# Tuning a minibinder against an Enterococcus PTS EIIA protein

The target, a PTS EIIA type-1 domain-containing protein from Enterococcus: MIFKKDKSIYAPISGDYVALKDVNDTTFSTGLMGAGLAFNPVDQIITSPFNGKVTMFFSTKHALGLKRQDGLEVLIHVGIETVNLQGEGFTQLVQKNDSVKKGVPLLKFDKQYIIDKGLDTTIIMVLTNGADYDLEFSDVKGFINHGDVIGHAKRK

The starting design, a 64-residue minibinder: EKEEREAGKIFFKALVKFLKKNGVFDDIDDEEVEDFYKNISDNEEEFLRALRKLLMLYLIAIRT

This is the structural model for those sequences.
Amino acid sequence: MIFKKDKSIYAPISGDYVALKDVNDTTFSTGLMGAGLAFNPVDQIITSPFNGKVTMFFSTKHALGLKRQDGLEVLIHVGIETVNLQGEGFTQLVQKNDSVKKGVPLLKFDKQYIIDKGLDTTIIMVLTNGADYDLEFSDVKGFINHGDVIGHAKRK
Amino acid sequence: EKEEREAGKIFFKALVKFLKKNGVFDDIDDEEVEDFYKNISDNEEEFLRALRKLLMLYLIAIRT
């Protein structure tokens, strides 16, 4: 029944909260990609923020997309300008079209490798069709644990 | 108007093809893309929504 479906969005990684407007890349910080938030990560594994389906996995492995059962679309982007690593430092753990439950590992990244290449490790999470939803972000300032509820999205 | 529709169709298809090469649309053939475009090209709101999504994915694939 749709009234029992979980509308929560769960943190895909542990780390310090970063407001989207403070991300050091105007493609994300201006809201061009949609509403969302970011993390300074303490872990190296990205997990699914909800039950859904993997709809995209970039060939460079630095970004992926998921779709929740009600149509909510999420893009998770690891680092900044990390497309330039051409897949080095990333390990793909799921395939496009896989069904995943919340908390399932999706992508492993080598944080130190990214740092050694002089790149920012910020994890960016945006709701690419969030305008179609009533969004409520939890009080998530400070440190966030993997699997914490970070918001709710209910289709308008 | 007719020339703008043809230009929009060409651009849309080129963007989808580029994203396929970058792993975004692995299991879509050229006929499916053609049918999808044909079905949305007369609905301006849905077309613009689809185009915006494709442009966002393009930026991820080339810039970020």

The site centered on a hydrophobic patch of the target, including Phe28, Met33, Met56, Phe58 and Leu75, beside His77. The binder laid helix 3 across it and put its last residue against the target backbone at Glu81 to Val83. The end of binder helix 1 and the following loop sat near target Ser59 and Lys96.

All structures here were computed, and every verdict reflects a prediction, not a measured affinity. Each mutant was built on and compared with the best design so far, called the template.

## Helix 3 and the hydrophobic patch

Lys53Arg/Ile60Val/Ala61Leu was predicted to be damaging. Binder Lys53 had formed a salt bridge with target Glu73, Ile60 had rested against target Met33, Phe58, Leu75 and His77, and Ala61 against Phe58. The mutant could not be placed reliably. Valine may have underfilled the patch, or leucine crowded it, but the changes were not separated. The starting design remained the template.

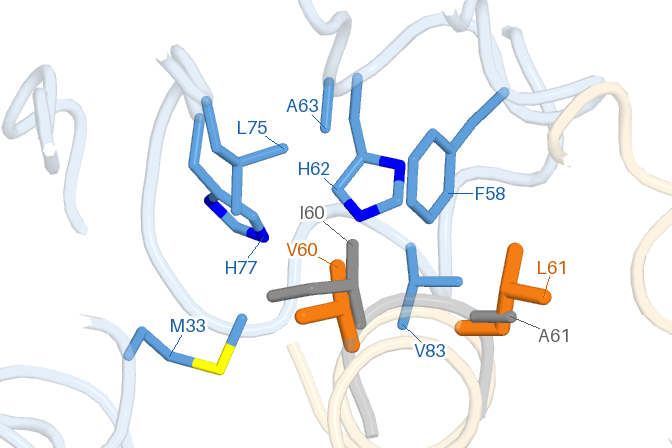
Ile60Val and Ala61Leu near target Met33, Phe58, Leu75 and His77, with old side chains in gray, new ones in orange and target residues in blue. Only one of the repeated predictions is pictured each time, with dashes for its possible hydrogen bonds; only those that persist from model to model count as bonds in the text.

Asn22His/Phe25Tyr/Lys53Leu/Ile62Asn was a far better predicted binder and became the template. Binder Leu53 traded the Glu73 salt bridge for packing against target Thr128. His22 kept one of two hydrogen bonds to target Ser59, while Tyr25 and Asn62 only grazed the target. Binder Gly23 and Asp26 gained a backbone hydrogen bond and a salt bridge, respectively, with target Lys96, although binder Arg63 lost its links to target Asp25 and Thr27. A better-seated loop may have mattered, but no single change could be credited.

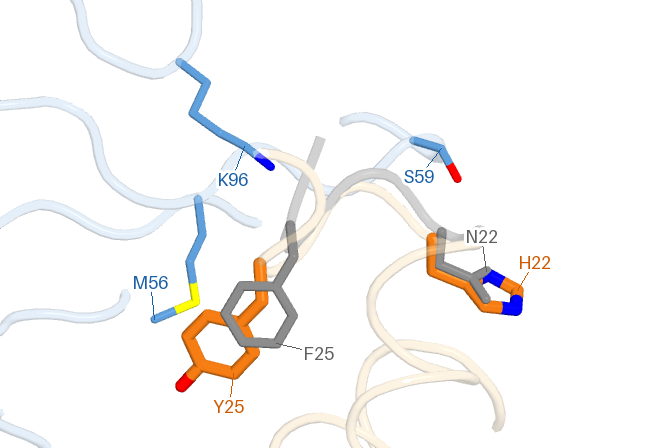
Asn22His and Phe25Tyr with target Met56, Ser59 and Lys96.

Met56Gly was expected to help, and it was carried forward. The binder's methionine had leaned on target Leu32 and Met33, which glycine hardly reached. Binder Leu57 took over from Ile60 against Met33, and binder Thr64 gained a hydrogen bond to target Asp25. Glycine usually destabilizes a helix, so the gain plausibly came from removing bulk and letting helix 3 settle differently.

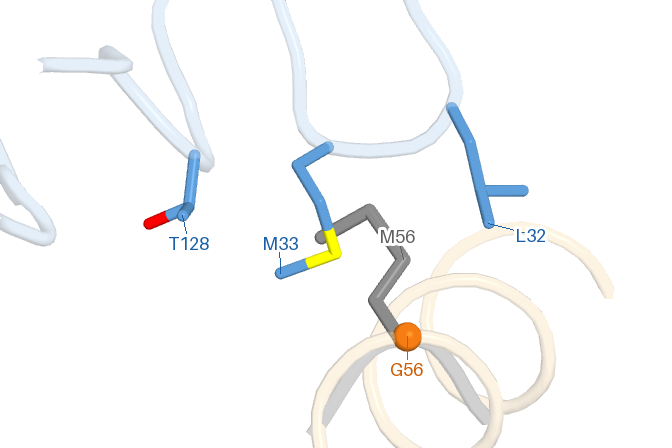
Met56Gly with target Leu32, Met33 and Thr128.

Predicted affinity was much lower for Tyr25Lys/Leu57Phe. In the middle of helix 3, binder Leu57 had touched target Met33, Met56 and Phe58, and phenylalanine kept only the methionines. In the loop, Lys25 lost the tyrosine's packing against target Met56, and the neighboring backbone bonds to target Ser59 and Lys96 disappeared. Either change could have unseated the loop.

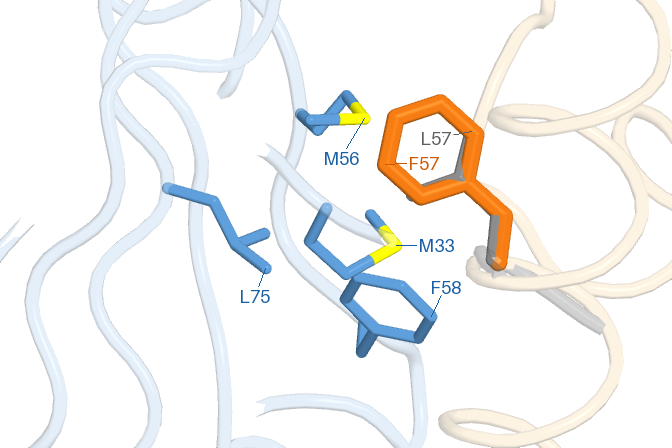
Leu57Phe with target Met33, Met56, Phe58 and Leu75.

Arg52Ser/Leu57Phe was a poorer predicted binder. This time binder Phe57 kept all three of leucine's partners, but Ser52 was too short to replace the arginine's packing and hydrogen bond at target Leu32. The bond from binder Gly23 to target Lys96 vanished in both Phe57 mutants, hinting that the ring displaced the loop, though it was never tested alone.

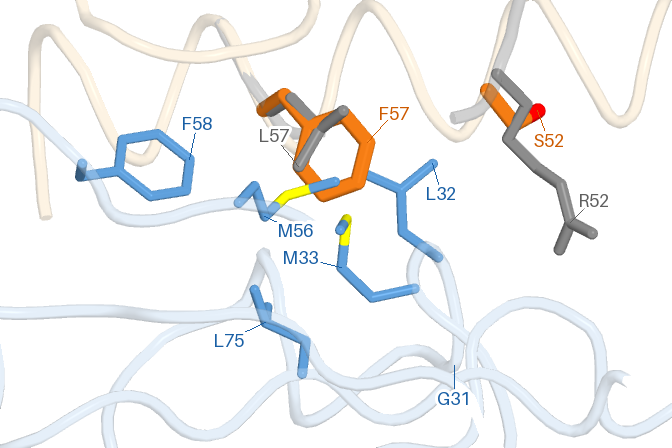
Leu57Phe and Arg52Ser with target Leu32, Met33, Met56 and Phe58.

Val24Met/Gly56Val/Ile60Thr/Thr64Ser was predicted to be strongly deleterious, and no dependable complex emerged. It enlarged binder Val24, which had sat on target Met56 and Phe58, and restored bulk at binder position 56. It also put a hydroxyl into Ile60's hydrophobic seat and trimmed Thr64 beside target Phe28 and His77. Any of these could have been responsible.

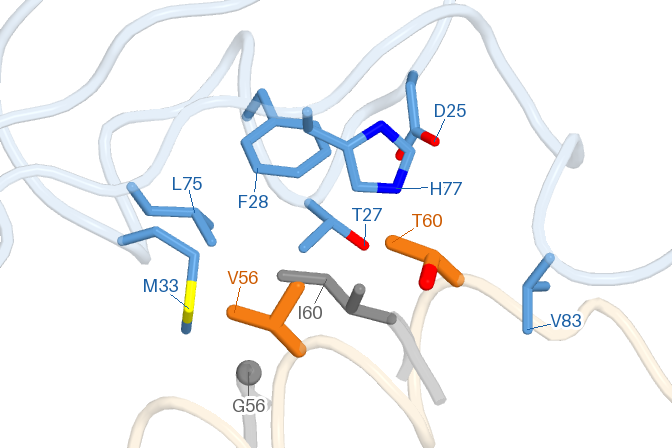
Ile60Thr and Gly56Val with target Phe28, Met33, Leu75 and His77.

## The Lys96 loop and the face of helix 3

Asp27Asn/Leu53Phe/Gly56Ser/Ala61Arg was expected to hurt badly. Binder Asp27 had lain against target Lys96 and hydrogen-bonded to Asn97, and asparagine removed its charge. The other changes enlarged side chains facing the target, including a charged arginine where binder Ala61 had met target Phe58. Crowding was plausible, but the mutant's position was too uncertain to tell.

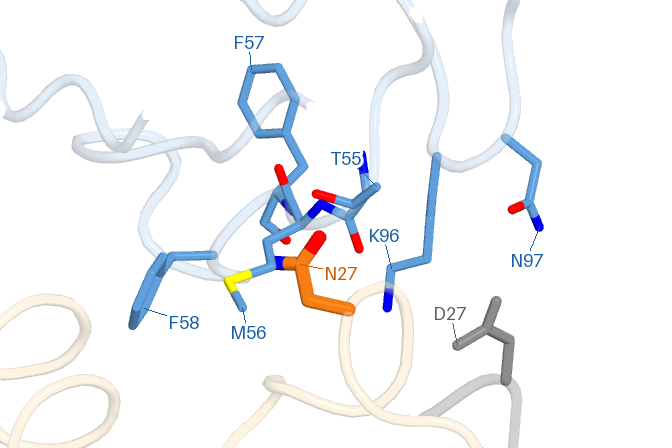
Asp27Asn, overlaid on the earlier design's pose, with target Phe58, Lys96 and Asn97.

Arg63Gln was predicted to be neutral, and the template was retained. Near the end of helix 3, both side chains only brushed target Glu81, Val83 and Asn84. By this stage the binder's arginine apparently contributed little.

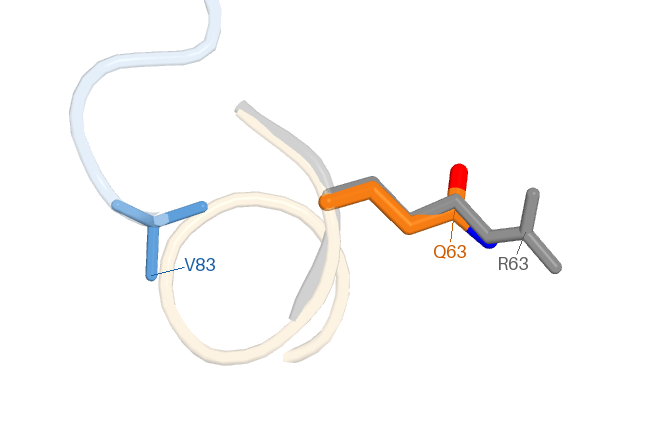
Arg63Gln beside target Val83.

Asp26Leu lowered the predicted affinity. The binder's aspartate had formed a salt bridge with target Lys96, and leucine found no lasting partner. Binder His22 and Gly23 also lost their backbone bonds, and Val24 left target Met56. This single change suggested that the charge pair held the surrounding loop in place.

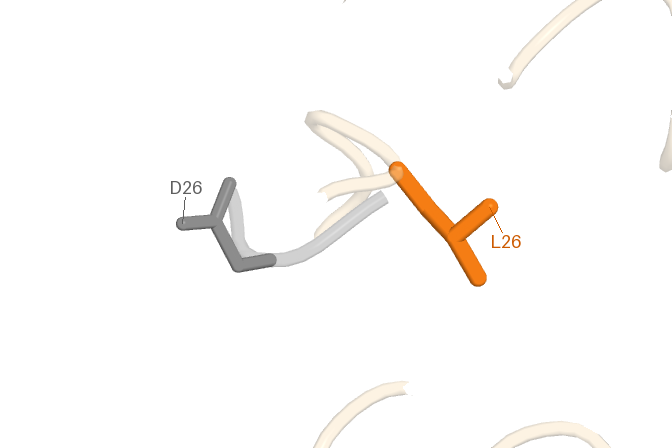
Asp26Leu, with the old binder overlaid on the new pose and no target residue close enough to draw.

Asp26Leu/Asp27Trp was also predicted to be deleterious. Neither new side chain held on to the target, so the aspartates' contacts with target Lys96 and Asn97 were gone, along with the same neighboring loop contacts. Hydrophobic bulk seemed a poor substitute at this polar edge.

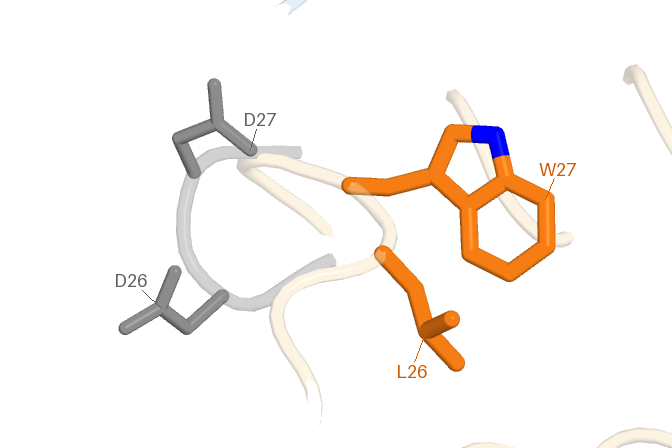
Asp27Trp and Asp26Leu, with the old binder overlaid on the new pose and no target residue within drawing range.

Ile60His was a far poorer predicted binder. In the template, binder Ile60 nestled among target Phe28, Phe58, Leu75 and His77, with a backbone hydrogen bond to His62. Histidine alone was enough to leave the binder without a credible placement. A flat, polar ring probably fitted this largely hydrophobic hollow badly, consistent with the valine and threonine mutants, which also pointed to a need for isoleucine's shape.

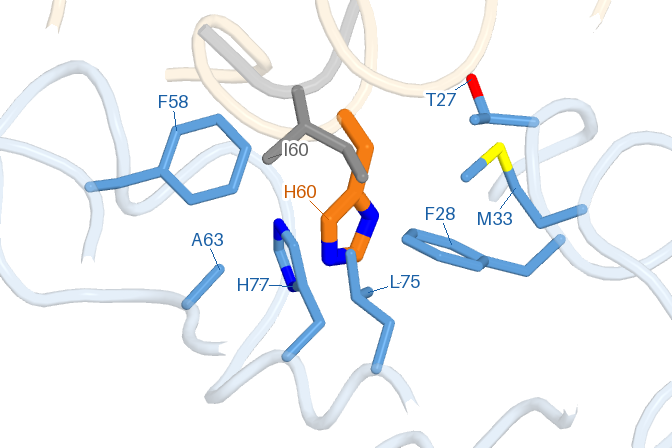
Ile60His, overlaid on the earlier design's pose, among target Phe28, Phe58, Leu75 and His77.

## Helices 1 and 2 and the interface rim

Lys13Tyr/Phe36Tyr was predicted to be advantageous and became the template. These binder positions, in helices 1 and 2, had no persistent target contact before or after. The contacts did not explain the gain, though an effect on the binder's own fold was possible.

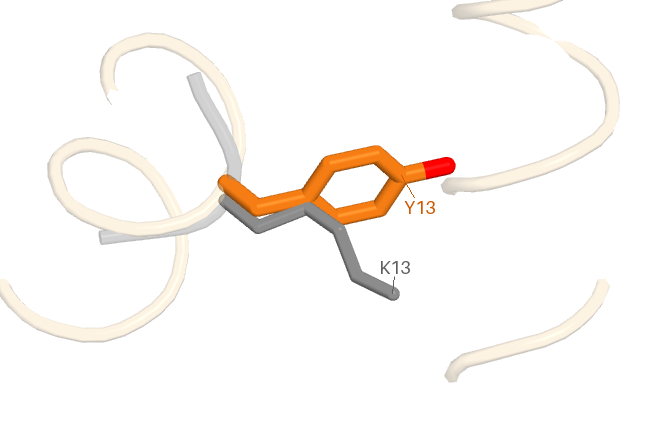
Lys13Tyr, with no target residue near enough to be shown.

Asp26Thr was expected to hurt. Binder Thr26 still hydrogen-bonded to target Lys96, but the salt bridge was lost, as was the bond from binder Gly23 to that lysine. A neutral polar group apparently could not replace the carboxylate.

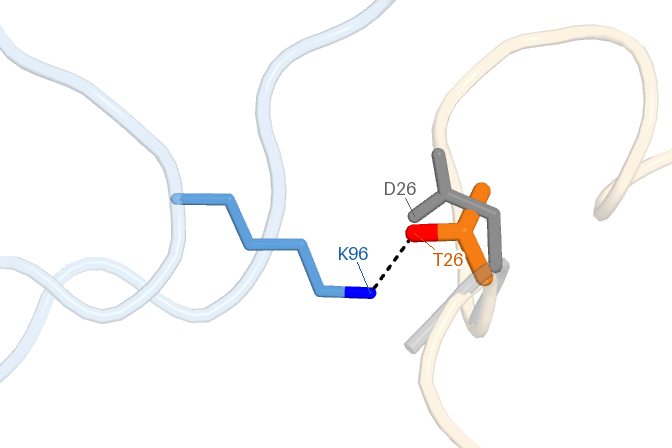
Asp26Thr with target Lys96.

With Lys21Tyr/His22Ser/Tyr25Gln/Leu59Tyr, predicted affinity fell sharply. Binder Tyr59 added a hydrogen bond and packing with target Asp25 to leucine's contact with Thr27. However, Tyr21 made no lasting contact, Ser22 lost the backbone bond to target Ser59, and Gln25 only skimmed target Met56. Binder Gly23 also released target Lys96, and Leu57 left target Phe58. These losses probably outweighed the new bond at the rim.

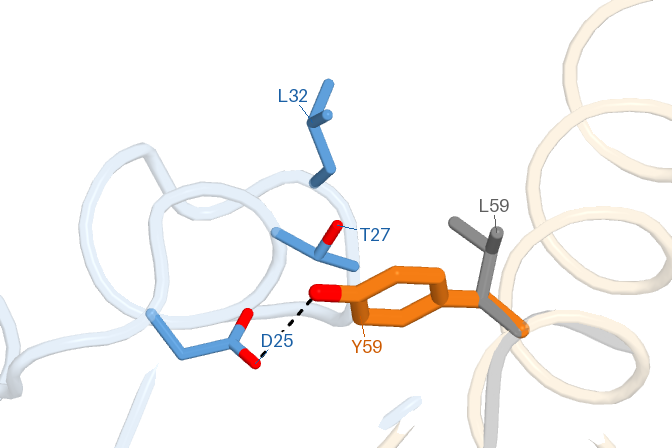
Leu59Tyr with target Asp25, Thr27 and Leu32.

## The C-terminus and the edges of the site

Phe11Leu/Thr64Ile was predicted to be tolerated, with no clear gain, and was not adopted. Binder position 11 stayed off the interface. Ile64 gave up threonine's hydrogen bonds to target Asp25 and His77 and one to Glu81, but added packing against Asp25, Thr27 and Ile80. Its backbone-to-backbone bonds with target Glu81, Thr82 and Val83 persisted. Polar and hydrophobic contacts may have roughly balanced.

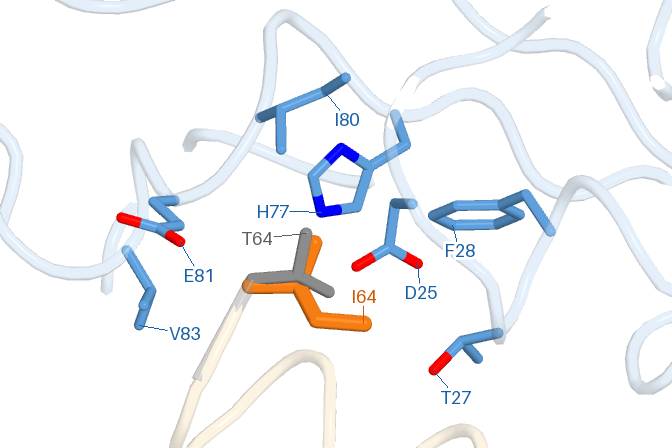
Thr64Ile with target Asp25, Thr27, Phe28, His77 and Ile80.

Gly56Glu/Thr64Asn was predicted to be severely damaging and gave no trustworthy arrangement. Glutamate put bulk and charge where binder Gly56 had faced target Leu32 and Met33. Asparagine lacked the methyl group that probably helped binder Thr64 sit against target Phe28. Either could have been at fault.

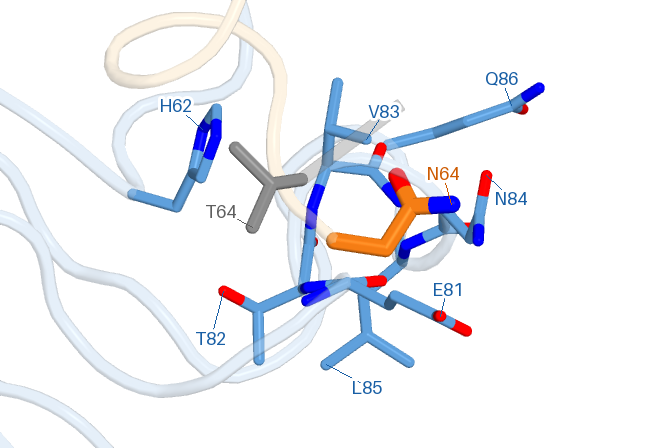
Thr64Asn, overlaid on the earlier design's pose, near target His62, Glu81, Thr82 and Val83.

Asp26Glu/Glu31Lys/Leu53Lys was a poorer predicted binder. Binder Lys53 regained the salt bridge with target Glu73 in place of leucine's packing on Thr128, and position 31 remained out of contact. Glu26 kept the negative charge yet scarcely reached target Lys96, and binder Gly23 again lost its bond. This suggested that side-chain length mattered at position 26, although the change was not isolated.

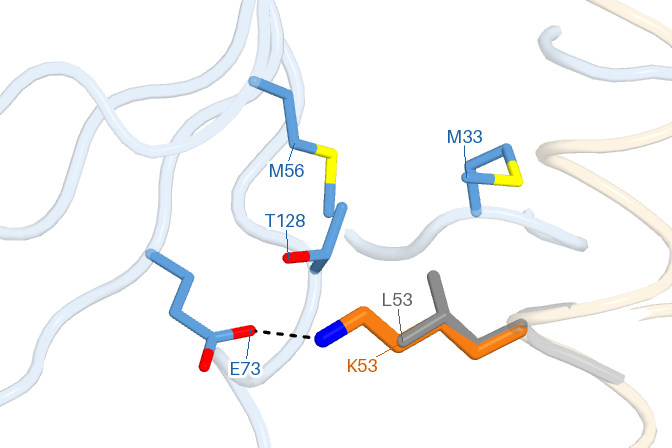
Leu53Lys with target Met33, Met56, Glu73 and Thr128.

Glu6Lys/Phe18Glu/Thr64Ile was predicted to be beneficial and became the template. Binder Ile64 made the same contacts as in the earlier mutant, and His22 gained a second hydrogen bond to target Ser59. Positions 6 and 18, in helix 1, had no regular target contact either way. Since Thr64Ile had brought no gain alongside Phe11Leu, the helix 1 changes may have contributed indirectly.

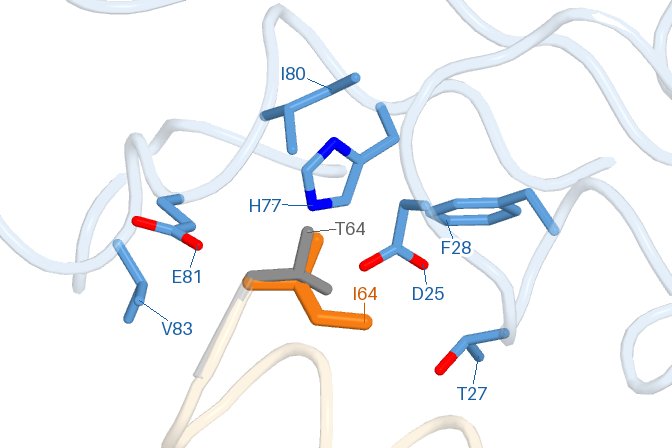
Thr64Ile beside target Phe28, His77, Ile80, Glu81 and Val83.

Asp27Arg/Ile64Arg had a much lower predicted affinity. Binder Arg27 still lay against target Lys96, but set like charges together and lost the aspartate's salt bridge and its hydrogen bond to target Asn97. Arg64 lost isoleucine's packing and all three backbone bonds to target Glu81 through Val83, probably because it was too long and charged for that recess. Both ends of the interface suffered, so the blame could not be divided.

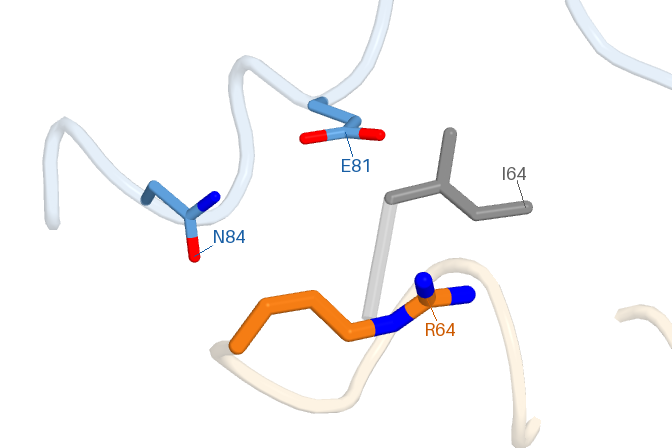
Ile64Arg, with the old binder overlaid on the new pose, near target Glu81 and Asn84.

## The whole interface

The best design was the Glu6Lys/Phe18Glu/Thr64Ile template, which also carried Asn22His/Phe25Tyr/Lys53Leu/Ile62Asn, Met56Gly and Lys13Tyr/Phe36Tyr. It was a far better predicted binder than the start, with a confidently modelled interface.

Its sequence: EKEERKAGKIFFYALVKELKKHGVYDDIDDEEVEDYYKNISDNEEEFLRALRLLLGLYLIANRI

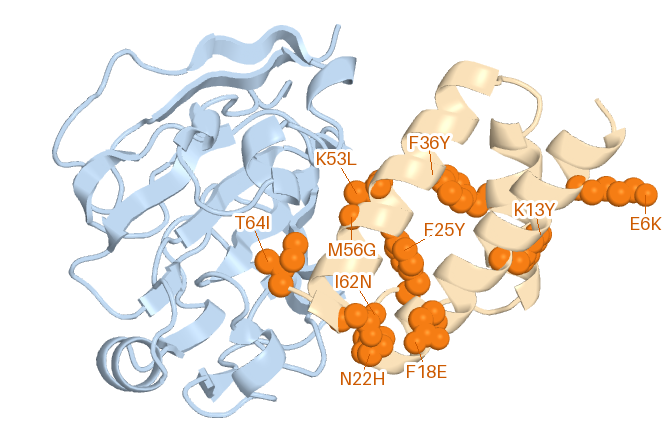
The final complex, with the target in pale blue, the binder in pale orange and side chains that differ from the start as orange spheres.

On the target's hydrophobic patch, the predictions favored compact aliphatic side chains. Binder Ile60 had the clearest support, with Val24, Leu57 and Ala61 packing around target Phe58. Glycine was preferred to methionine at binder position 56. The terminal residue could be threonine or isoleucine, with its backbone bonded to target Glu81 through Val83.

At the edge, the predictions favored aspartate at binder position 26 and, less directly, at 27, both facing target Lys96, with the backbone of His22 and Gly23 bonded to the target. Binder Tyr25, Arg52 and Leu53 supplied flanking packing, and Arg49 paired with target Asp132. The changes to avoid were polar or bulky groups in the central patch, a long charged side chain at the C-terminus, and anything that pulled the acidic loop away from target Lys96.